# Reviewing changes to a minibinder against spore cortex-lytic enzyme

The surface of spore cortex-lytic enzyme that this binder covered was largely nonpolar. It combined the first residues of the target chain, the helix and loop following them, and a tryptophan-bearing helix much later in the sequence. The structures and binding outcomes described here were all computed, with no affinity measurements behind them.

Target sequence, possibly one domain of the enzyme: MKLSALLWMASVLPSHLADQTCLATTVYLEARSEPTIGQYAVAEVALRRRDRGMGGSNVCEVVSAPRQFAITTTPKDFEVTDLVAWTKAWKIAGDSINNWSLPKGERLVYVPQADHFATVAVAPAWSSKRVVRKIGDHAFYAVN

Starting binder, 63 residues: SPEFRRNREEFLRVFRARPPGSSELTEEEKRKLEKVFRSPGGSPEDQRLSFDLILEIFRVLNQ

Computed backbone of the complex, before any changes:
Amino acid sequence: MKLSALLWMASVLPSHLADQTCLATTVYLEARSEPTIGQYAVAEVALRRRDRGMGGSNVCEVVSAPRQFAITTTPKDFEVTDLVAWTKAWKIAGDSINNWSLPKGERLVYVPQADHFATVAVAPAWSSKRVVRKIGDHAFYAVN
Amino acid sequence: SPEFRRNREEFLRVFRARPPGSSELTEEEKRKLEKVFRSPGGSPEDQRLSFDLILEIFRVLNQ
Repeated sequence: MKLSALLWMASVLPSHLADQTCLATTVYLEARSEPTIGQYAVAEVALRRRDRGMGGSNVCEVVSAPRQFAITTTPKDFEVTDLVAWTKAWKIAGDSINNWSLPKGERLVYVPQADHFATVAVAPAWSSKRVVRKIGDHAFYAVN
Repeated sequence: SPEFRRNREEFLRVFRARPPGSSELTEEEKRKLEKVFRSPGGSPEDQRLSFDLILEIFRVLNQ
């Protein structure tokens, strides 16, 4: 399935399914080869950005912010073909949305305060900020 | 809702009849799918059917 077909479906889905689709697509593109905890951590960063109003007020808006997540930097004709990885990303996205609907003291938090991540081998311009955690090939940062 | 389920069945009839090997939805398929998701369908069963539909679309477009 082309990424453009996935994004079109998100545009016509009810809001809760649209957000889960957008989040699952982001986890798939960013972290499908990462450990499970790393996939949850990617979802958590996007949800934290939503709660902080960084890039939008819902998940689809946040992950569609220019050059912030792989959804906007991946060619629209990219083939999303790994059904096993997609189904895992869908479940992780759903679990993460549910977790983030809980009161702050009741949430599972994998990367406290992290609102950015990058491949460990890359030194982004904000790399002087605090590294919260390294998981698989990613480092997670509290940039604020 | 009966409307959601009728529209879902209409989409699936067209979608399952398609030849394999395309990773894109046709304009007819898009129109019918949009009709499905605009239908009333907030029940737990309709939400489950929506997920199953998304999964089937993913599977078929990857054949």

In the binder's loop before helix 2, Ser23 hydrogen-bonded to target Glu79, Glu24 formed a salt bridge with target Lys2, and Leu25 touched target Trp8. Binder helix 2 ran along the target from Trp8 to Pro14, while helix 3 reached target Met1, Met9, Leu13 and the stretch from Val80 to Trp90. Each trial altered the best design so far, called the baseline, which was initially this starting binder.

## Trial 1: Phe51Tyr and Phe58Leu

Predicted affinity with Phe51Tyr and Phe58Leu was compromised. On binder helix 3, Tyr51 still lay against target Trp90. Phe58 had spanned target Met1, Val80, Thr81, Asp82, Leu83 and Trp86, whereas leucine reached only Met1 and Trp86. The reduced coverage may have contributed, although the tyrosine could not be excluded.

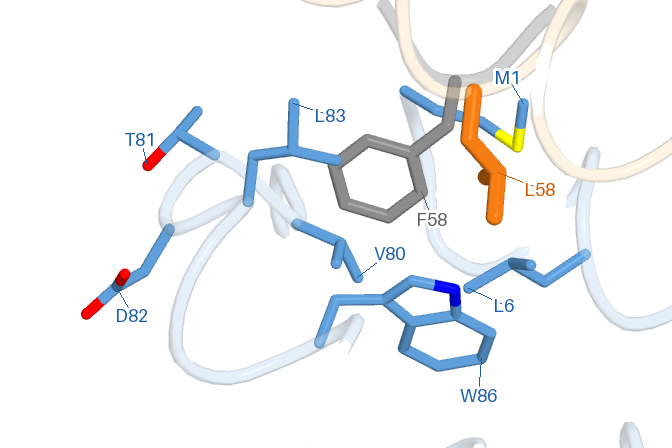
Phe58Leu near target Met1, Val80, Leu83 and Trp86, with the old side chain gray, the new one orange and target residues blue. Throughout, dashed lines are the polar contacts of just the one model drawn; some don't hold up in repeat predictions, and the text doesn't count them.

## Trial 2: Ser23Asp, Lys30Tyr, Phe51Trp and Asn62Ser

The complex bearing Ser23Asp, Lys30Tyr, Phe51Trp and Asn62Ser was predicted to be looser than the baseline's. The variant could not be placed reliably, so its contacts were unknown. Aspartate put a negative charge where serine had bonded to target Glu79, a possible repulsion, and bulkier side chains replaced those facing target Trp8 and Trp90.

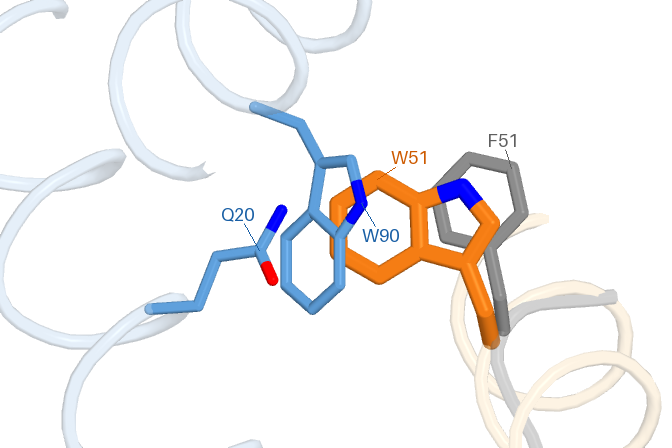
Phe51Trp laid onto the baseline pose, beside target Gln20 and Trp90.

## Trial 3: Phe37Pro and Leu61Thr

With Phe37Pro and Leu61Thr, the modeled binder badly underperformed the baseline, and its position was uncertain. Binder Phe37 had covered target Val12, Leu13 and Pro14. Proline removed that ring and, lacking a backbone NH, may have disturbed helix 2. Threonine offered less nonpolar surface where Leu61 had met target Met1.

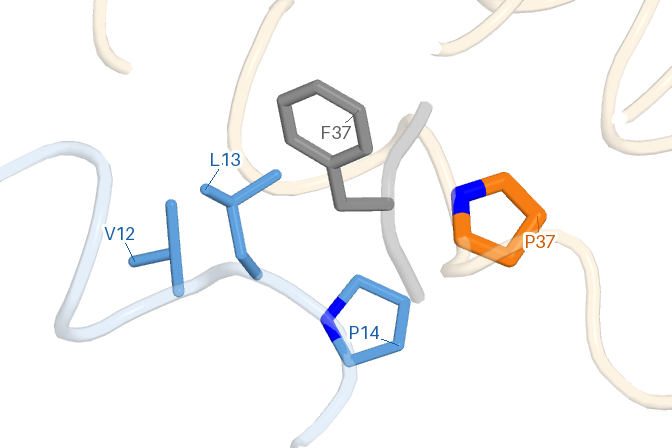
Phe37Pro superimposed on the baseline pose, near target Val12, Leu13 and Pro14.

## Trial 4: Phe51Leu and Phe58Leu

Phe51Leu and Phe58Leu were modeled together and appeared to impair binding severely, leaving no dependable pose. This variant differed from trial 1 only at binder position 51. In that setting, tyrosine's ring probably served target Trp90 better than the smaller leucine did.

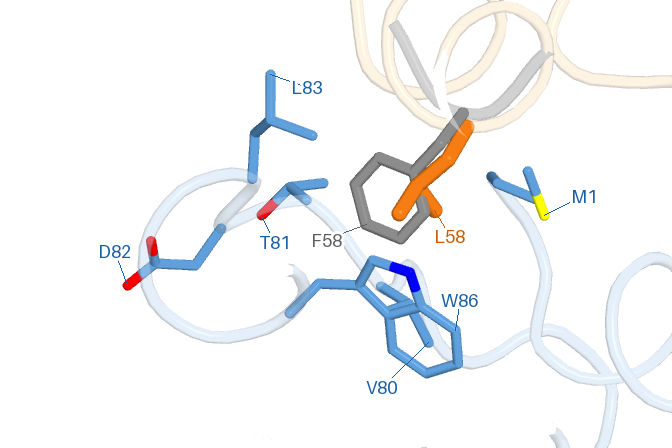
Phe58Leu laid onto the baseline pose, among target Met1, Val80, Leu83 and Trp86.

## Trial 5: Glu24Phe, Phe37Glu, Phe51Val and Leu55Gly

Predicted affinity with Glu24Phe, Phe37Glu, Phe51Val and Leu55Gly was heavily compromised. No trustworthy complex emerged, but there were several possible causes. The binder gave up its salt bridge partner for target Lys2, carried a charge where it had faced nonpolar target Leu13, and took a helix-weakening glycine into helix 3.

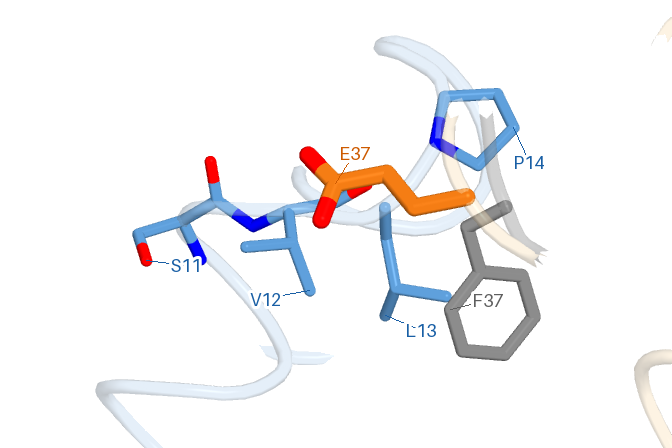
Phe37Glu overlaid on the baseline pose, beside target Val12, Leu13 and Pro14.

## Trial 6: Ile57Val and Phe58Thr

With Ile57Val and Phe58Thr, the predicted complex was much looser than the baseline's, and its arrangement was unclear. Both original helix 3 side chains had touched target Met1, and Ile57 also reached target Met9. Shortening them together, while adding a hydroxyl, may have left that nonpolar patch poorly covered.

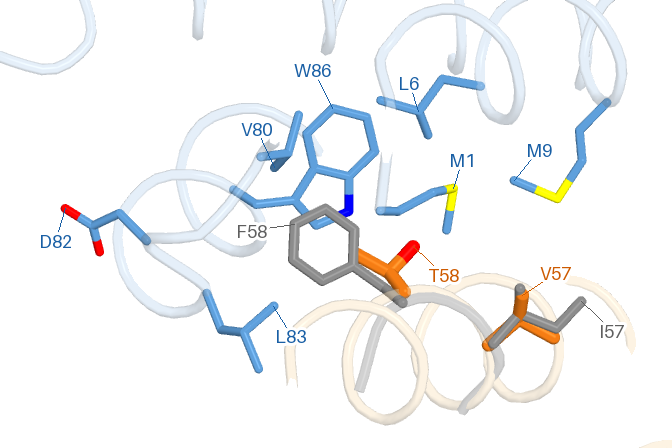
Phe58Thr and Ile57Val near target Met1, Met9, Leu83 and Trp86.

## Trial 7: Phe58Gly and Leu61Ala

The binder carrying Phe58Gly and Leu61Ala fell far short of the baseline in predicted binding and found no convincing placement. These changes stripped away most of two side chains that had enclosed target Met1. Glycine may also have loosened the end of binder helix 3.

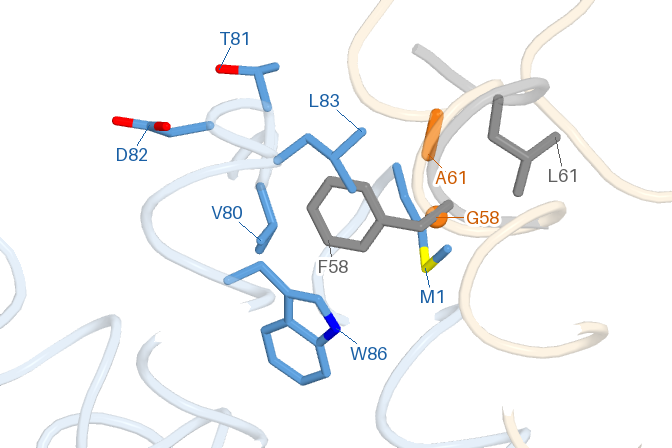
Phe58Gly and Leu61Ala laid onto the baseline pose, near target Met1, Val80 and Trp86.

## Trial 8: Leu25Tyr and Phe37Ile

In the model, Leu25Tyr and Phe37Ile appeared to impair binding greatly. Tyrosine brought a polar tip to the binder loop by target Trp8, and branched isoleucine replaced the flat ring over target Val12, Leu13 and Pro14. Either could have fitted poorly, but the pose was too doubtful to tell.

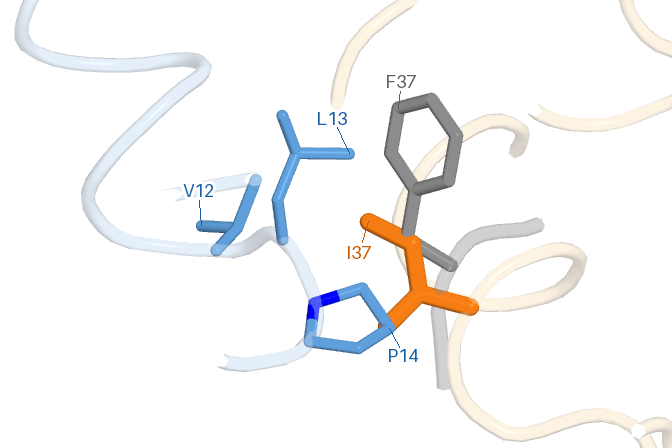
Phe37Ile beside target Val12, Leu13 and Pro14.

## Trial 9: Phe37Ala and Ile57Met

Expected affinity with Phe37Ala and Ile57Met dropped sharply, and the new contacts could not be established. Alanine suits a helix, so lost coverage of target Leu13 and Pro14 seemed likelier than backbone damage at binder position 37. Methionine also altered the shape presented to target Met1 and Met9.

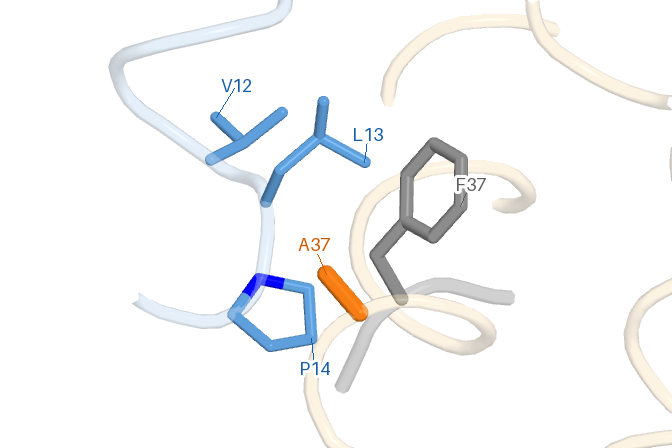
Phe37Ala near target Val12, Leu13 and Pro14.

## Trial 10: Glu24Arg, Glu34Ser, Phe37Ala and Leu55Tyr

The complex with Glu24Arg, Glu34Ser, Phe37Ala and Leu55Tyr was predicted to be far looser than the baseline's, with no clear geometry. Arginine reversed the binder's charge opposite target Lys2, while serine and alanine shrank both helix 2 residues that had touched target Val12. Tyrosine's effect, where Leu55 had only grazed target Leu83 and Thr87, was unknown.

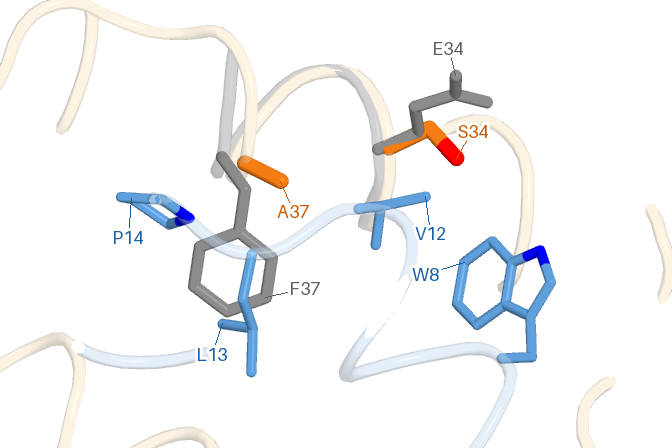
Phe37Ala and Glu34Ser superimposed on the baseline pose, near target Trp8, Val12, Leu13 and Pro14.

## Trial 11: Lys30Arg, Phe51Val, Phe58Val and Leu61Ile

Assessed with Lys30Arg, Phe51Val, Phe58Val and Leu61Ile, the binder greatly underperformed the baseline in predicted binding and could not be positioned with confidence. Arginine and isoleucine were fairly conservative changes. The valines, however, removed both helix 3 rings facing target Trp86 and Trp90, perhaps with nothing added to compensate.

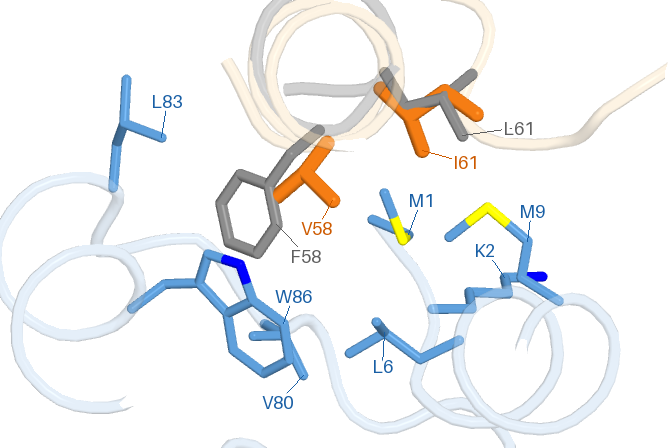
Phe58Val and Leu61Ile laid onto the baseline pose, near target Met1, Val80, Leu83 and Trp86.

## Trial 12: Glu24Lys, Lys30Leu, Leu33Met and Leu55Met

Modeling Glu24Lys, Lys30Leu, Leu33Met and Leu55Met suggested badly impaired binding, without a reliable pose. Binder Lys24 would be expected to repel target Lys2, which glutamate had attracted. Two helix 2 residues that had rested on target Trp8 also changed, so the charge reversal remained only one candidate.

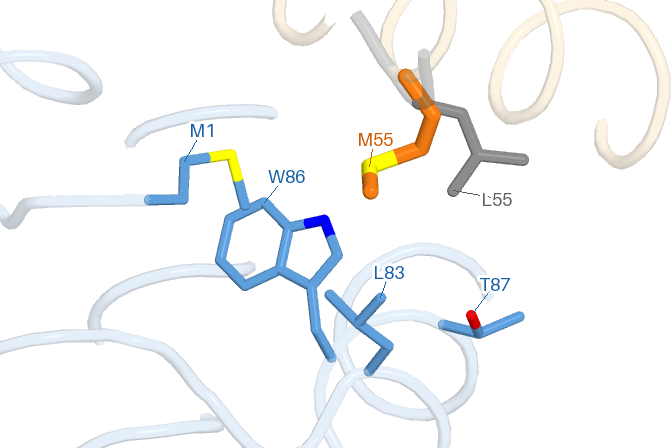
Leu55Met near target Met1, Leu83, Trp86 and Thr87.

## Trial 13: Glu24Asp, Leu33Val, Phe37Lys and Phe58Trp

Computed affinity with Glu24Asp, Leu33Val, Phe37Lys and Phe58Trp was severely compromised, and the binder's placement was unresolved. Aspartate kept the negative charge, but valine had less reach toward target Trp8 and Met9, and lysine brought a charge to the nonpolar patch at target Leu13. Tryptophan may have crowded the site between target Met1 and Trp86.

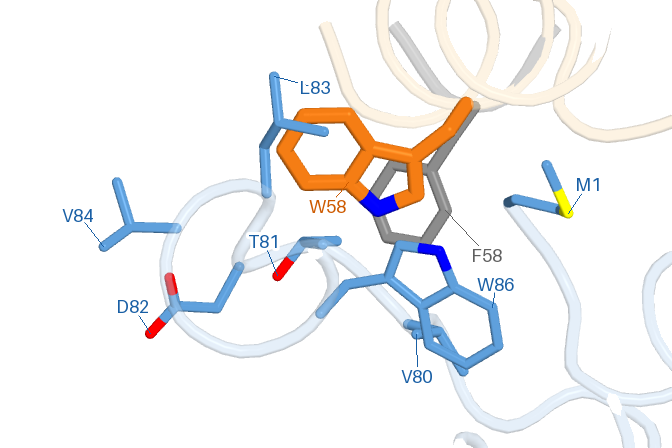
Phe58Trp overlaid on the baseline pose, among target Met1, Val80, Leu83 and Trp86.

## Trial 14: Glu34Ile and Leu55Met

The complex bearing Glu34Ile and Leu55Met was predicted to be tighter than the baseline's. On binder helix 2, Ile34 kept glutamate's contact with target Val12 and added Trp8, putting a nonpolar side chain against nonpolar partners. On helix 3, the longer, flexible Met55 settled against target Trp86 and Thr87, where leucine had made only glancing contact. Binder Asn62 also came to touch target Met1.

Both changes entered the baseline. Leu55Met had also appeared in trial 12, a reminder that a group's outcome need not describe each member.

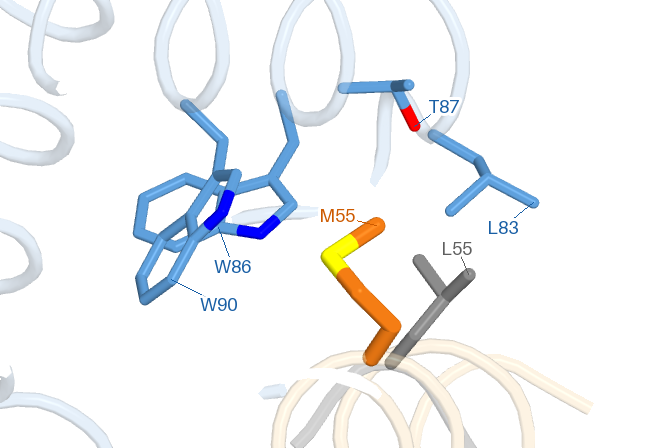
Leu55Met beside target Leu83, Trp86, Thr87 and Trp90.

## Trial 15: Leu25Phe and Asn62Ser

With Leu25Phe and Asn62Ser, the modeled binder outperformed the baseline by a wide margin. Leucine in the binder loop had touched only target Trp8, but the phenylalanine ring spread across Met1, Ala5, Trp8 and Met9. Ser62 gave up asparagine's packing on target Met1 while retaining hydrogen bonds to the backbone of Met1 and Val80. New hydrogen bonds joined binder Glu24 to target Ser4, and the backbones of binder Leu61 and target Met1.

The ring's broader burial was a plausible explanation, though neither change was tested alone. Both were carried forward.

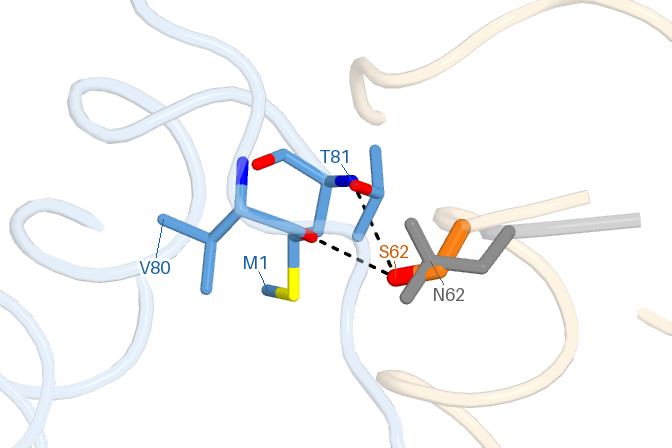
Asn62Ser near target Met1, Val80 and Thr81.

## Trial 16: Phe25Leu and Phe58Leu

Phe25Leu and Phe58Leu, modeled together, appeared to impair binding greatly. Binder position 25 fell back to touching only target Trp8, and Leu58 lost target Val80 while keeping Met1, Leu83 and Trp86. The bond to target Ser4 also disappeared, as did contacts of binder Phe51 with target Leu17 and binder Met55 with target Trp90. The result was consistent with a useful ring at 25, without isolating it. The baseline stayed.

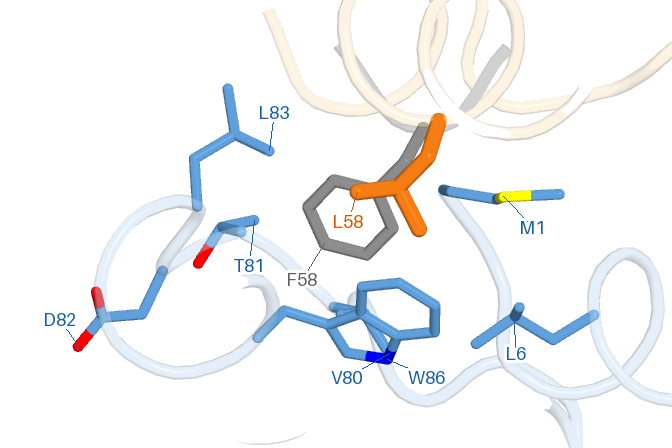
Phe58Leu among target Met1, Val80, Leu83 and Trp86.

## Trial 17: Pro40Phe, Gln47Met, Phe51Met and Phe58Val

Predicted affinity with Pro40Phe, Gln47Met, Phe51Met and Phe58Val improved. Binder positions 40 and 47 had made no lasting target contact. Now Phe40, in the loop after helix 2, lay on target Pro14, and Met47 on helix 3 reached target His16 and Leu17. Met51 kept target Leu17 but lost Trp90, while Val58 kept target Met1 and Trp86 but lost Val80 and Leu83. Binder Ile54 gained target Met9, and Ser62 gained target Leu83.

The wider nonpolar footprint may have offset the smaller side chains. Evidently neither helix 3 ring was indispensable in this setting. All four changes joined the baseline.

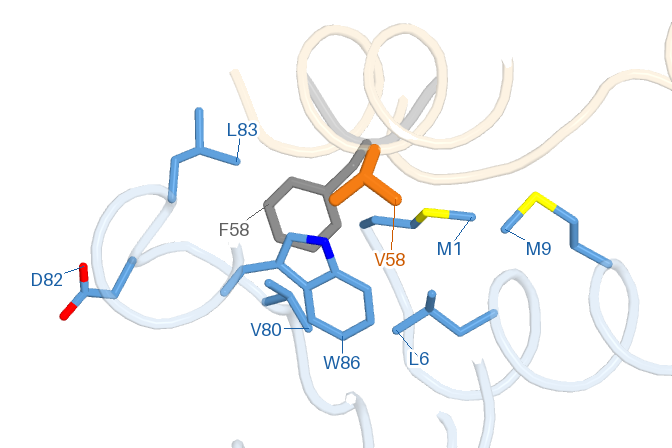
Phe58Val near target Met1, Val80, Leu83 and Trp86.

## Trial 18: Phe37Tyr and Met51Gly

The complex with Phe37Tyr and Met51Gly was predicted to be much looser than the baseline's. Binder Tyr37 kept target Leu13 and Pro14 and added Val12, so its contacts did not explain the decline. Gly51 lost target Leu17 and only skimmed Trp90, although binder Ser50 picked up Leu17. Binder Ser23 lost its hold on target Met1, Lys2 and Glu79. Glycine may have weakened helix 3 and shifted the fit. Neither change was kept.

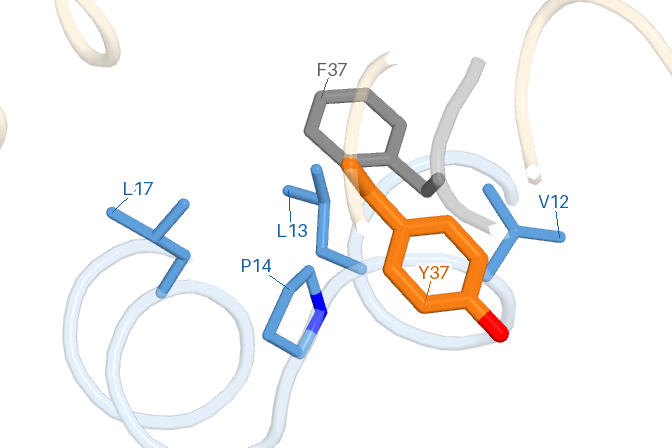
Phe37Tyr beside target Val12, Leu13, Pro14 and Leu17.

## Trial 19: Glu24Asp, Phe25Met, Leu33Tyr and Phe37Lys

With Glu24Asp, Phe25Met, Leu33Tyr and Phe37Lys, the binder fell well below the baseline in predicted binding, a large loss. Asp24 retained the salt bridge to target Lys2 but not the packing, and Met25 touched only target Trp8. Tyr33 added target Val12 and Leu13, while Lys37 exchanged target Leu13 and Pro14 for packing and a backbone hydrogen bond at Val12. Binder Ile34, Met51 and Ile57 lost target Val12, Leu17 and Met1, respectively. The gains apparently could not replace the lost nonpolar coverage, and the baseline stood.

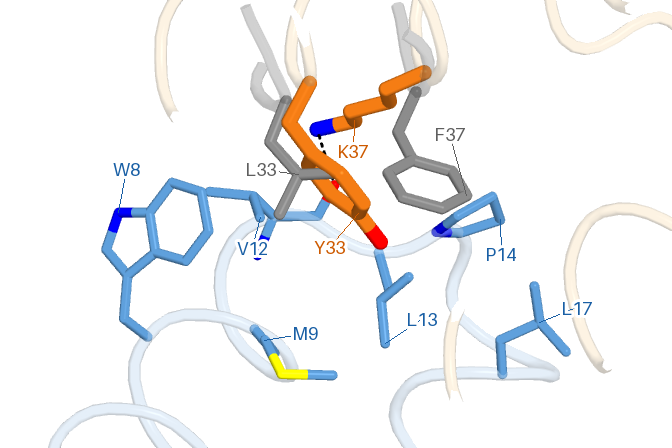
Phe37Lys and Leu33Tyr near target Trp8, Val12, Leu13 and Pro14.

## The resulting design

The best design came from trial 17 and combined Leu25Phe, Glu34Ile, Pro40Phe, Gln47Met, Phe51Met, Leu55Met, Phe58Val and Asn62Ser. It was predicted to bind far better than the starting binder, with a confidently modeled interface.

Final sequence: SPEFRRNREEFLRVFRARPPGSSEFTEEEKRKLIKVFRSFGGSPEDMRLSMDLIMEIVRVLSQ

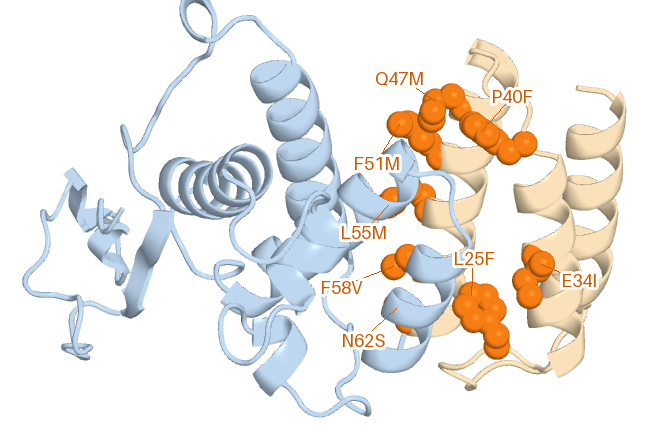
The whole final complex, with the target pale blue, the binder pale orange and side chains that differ from the start as orange spheres.

## What this target wants from a binder

The predictions favored broad nonpolar coverage, though every trial combined changes and individual preferences remained inferences. Phenylalanine at binder position 25 covered target Met1, Ala5, Trp8 and Met9, with Lys30, Leu33 and Ile34 completing the contact around Trp8. Binder Phe37 covered target Leu13 and Pro14, and every variant replacing it fared far worse. Phe40, Met47 and Met51 extended the binder over target Pro14, His16 and Leu17.

Helix 3 was best served by nonpolar side chains: Ile54 and Met55 toward target Trp90, Met55 and Val58 toward target Trp86, and Ile57, Val58 and Leu61 around target Met1. Valine at 58 succeeded only alongside added coverage elsewhere. At the edges, the favored design kept polar partners, pairing binder Ser23 with target Glu79, Glu24 with target Lys2, and Ser62 with the backbone of target Met1 and Val80.

The predictions argued against a positive charge at binder position 24, losing the phenylalanine at 25 or 37, placing glycine or proline in the contacting helices, and shrinking several nonpolar side chains without adding contact elsewhere.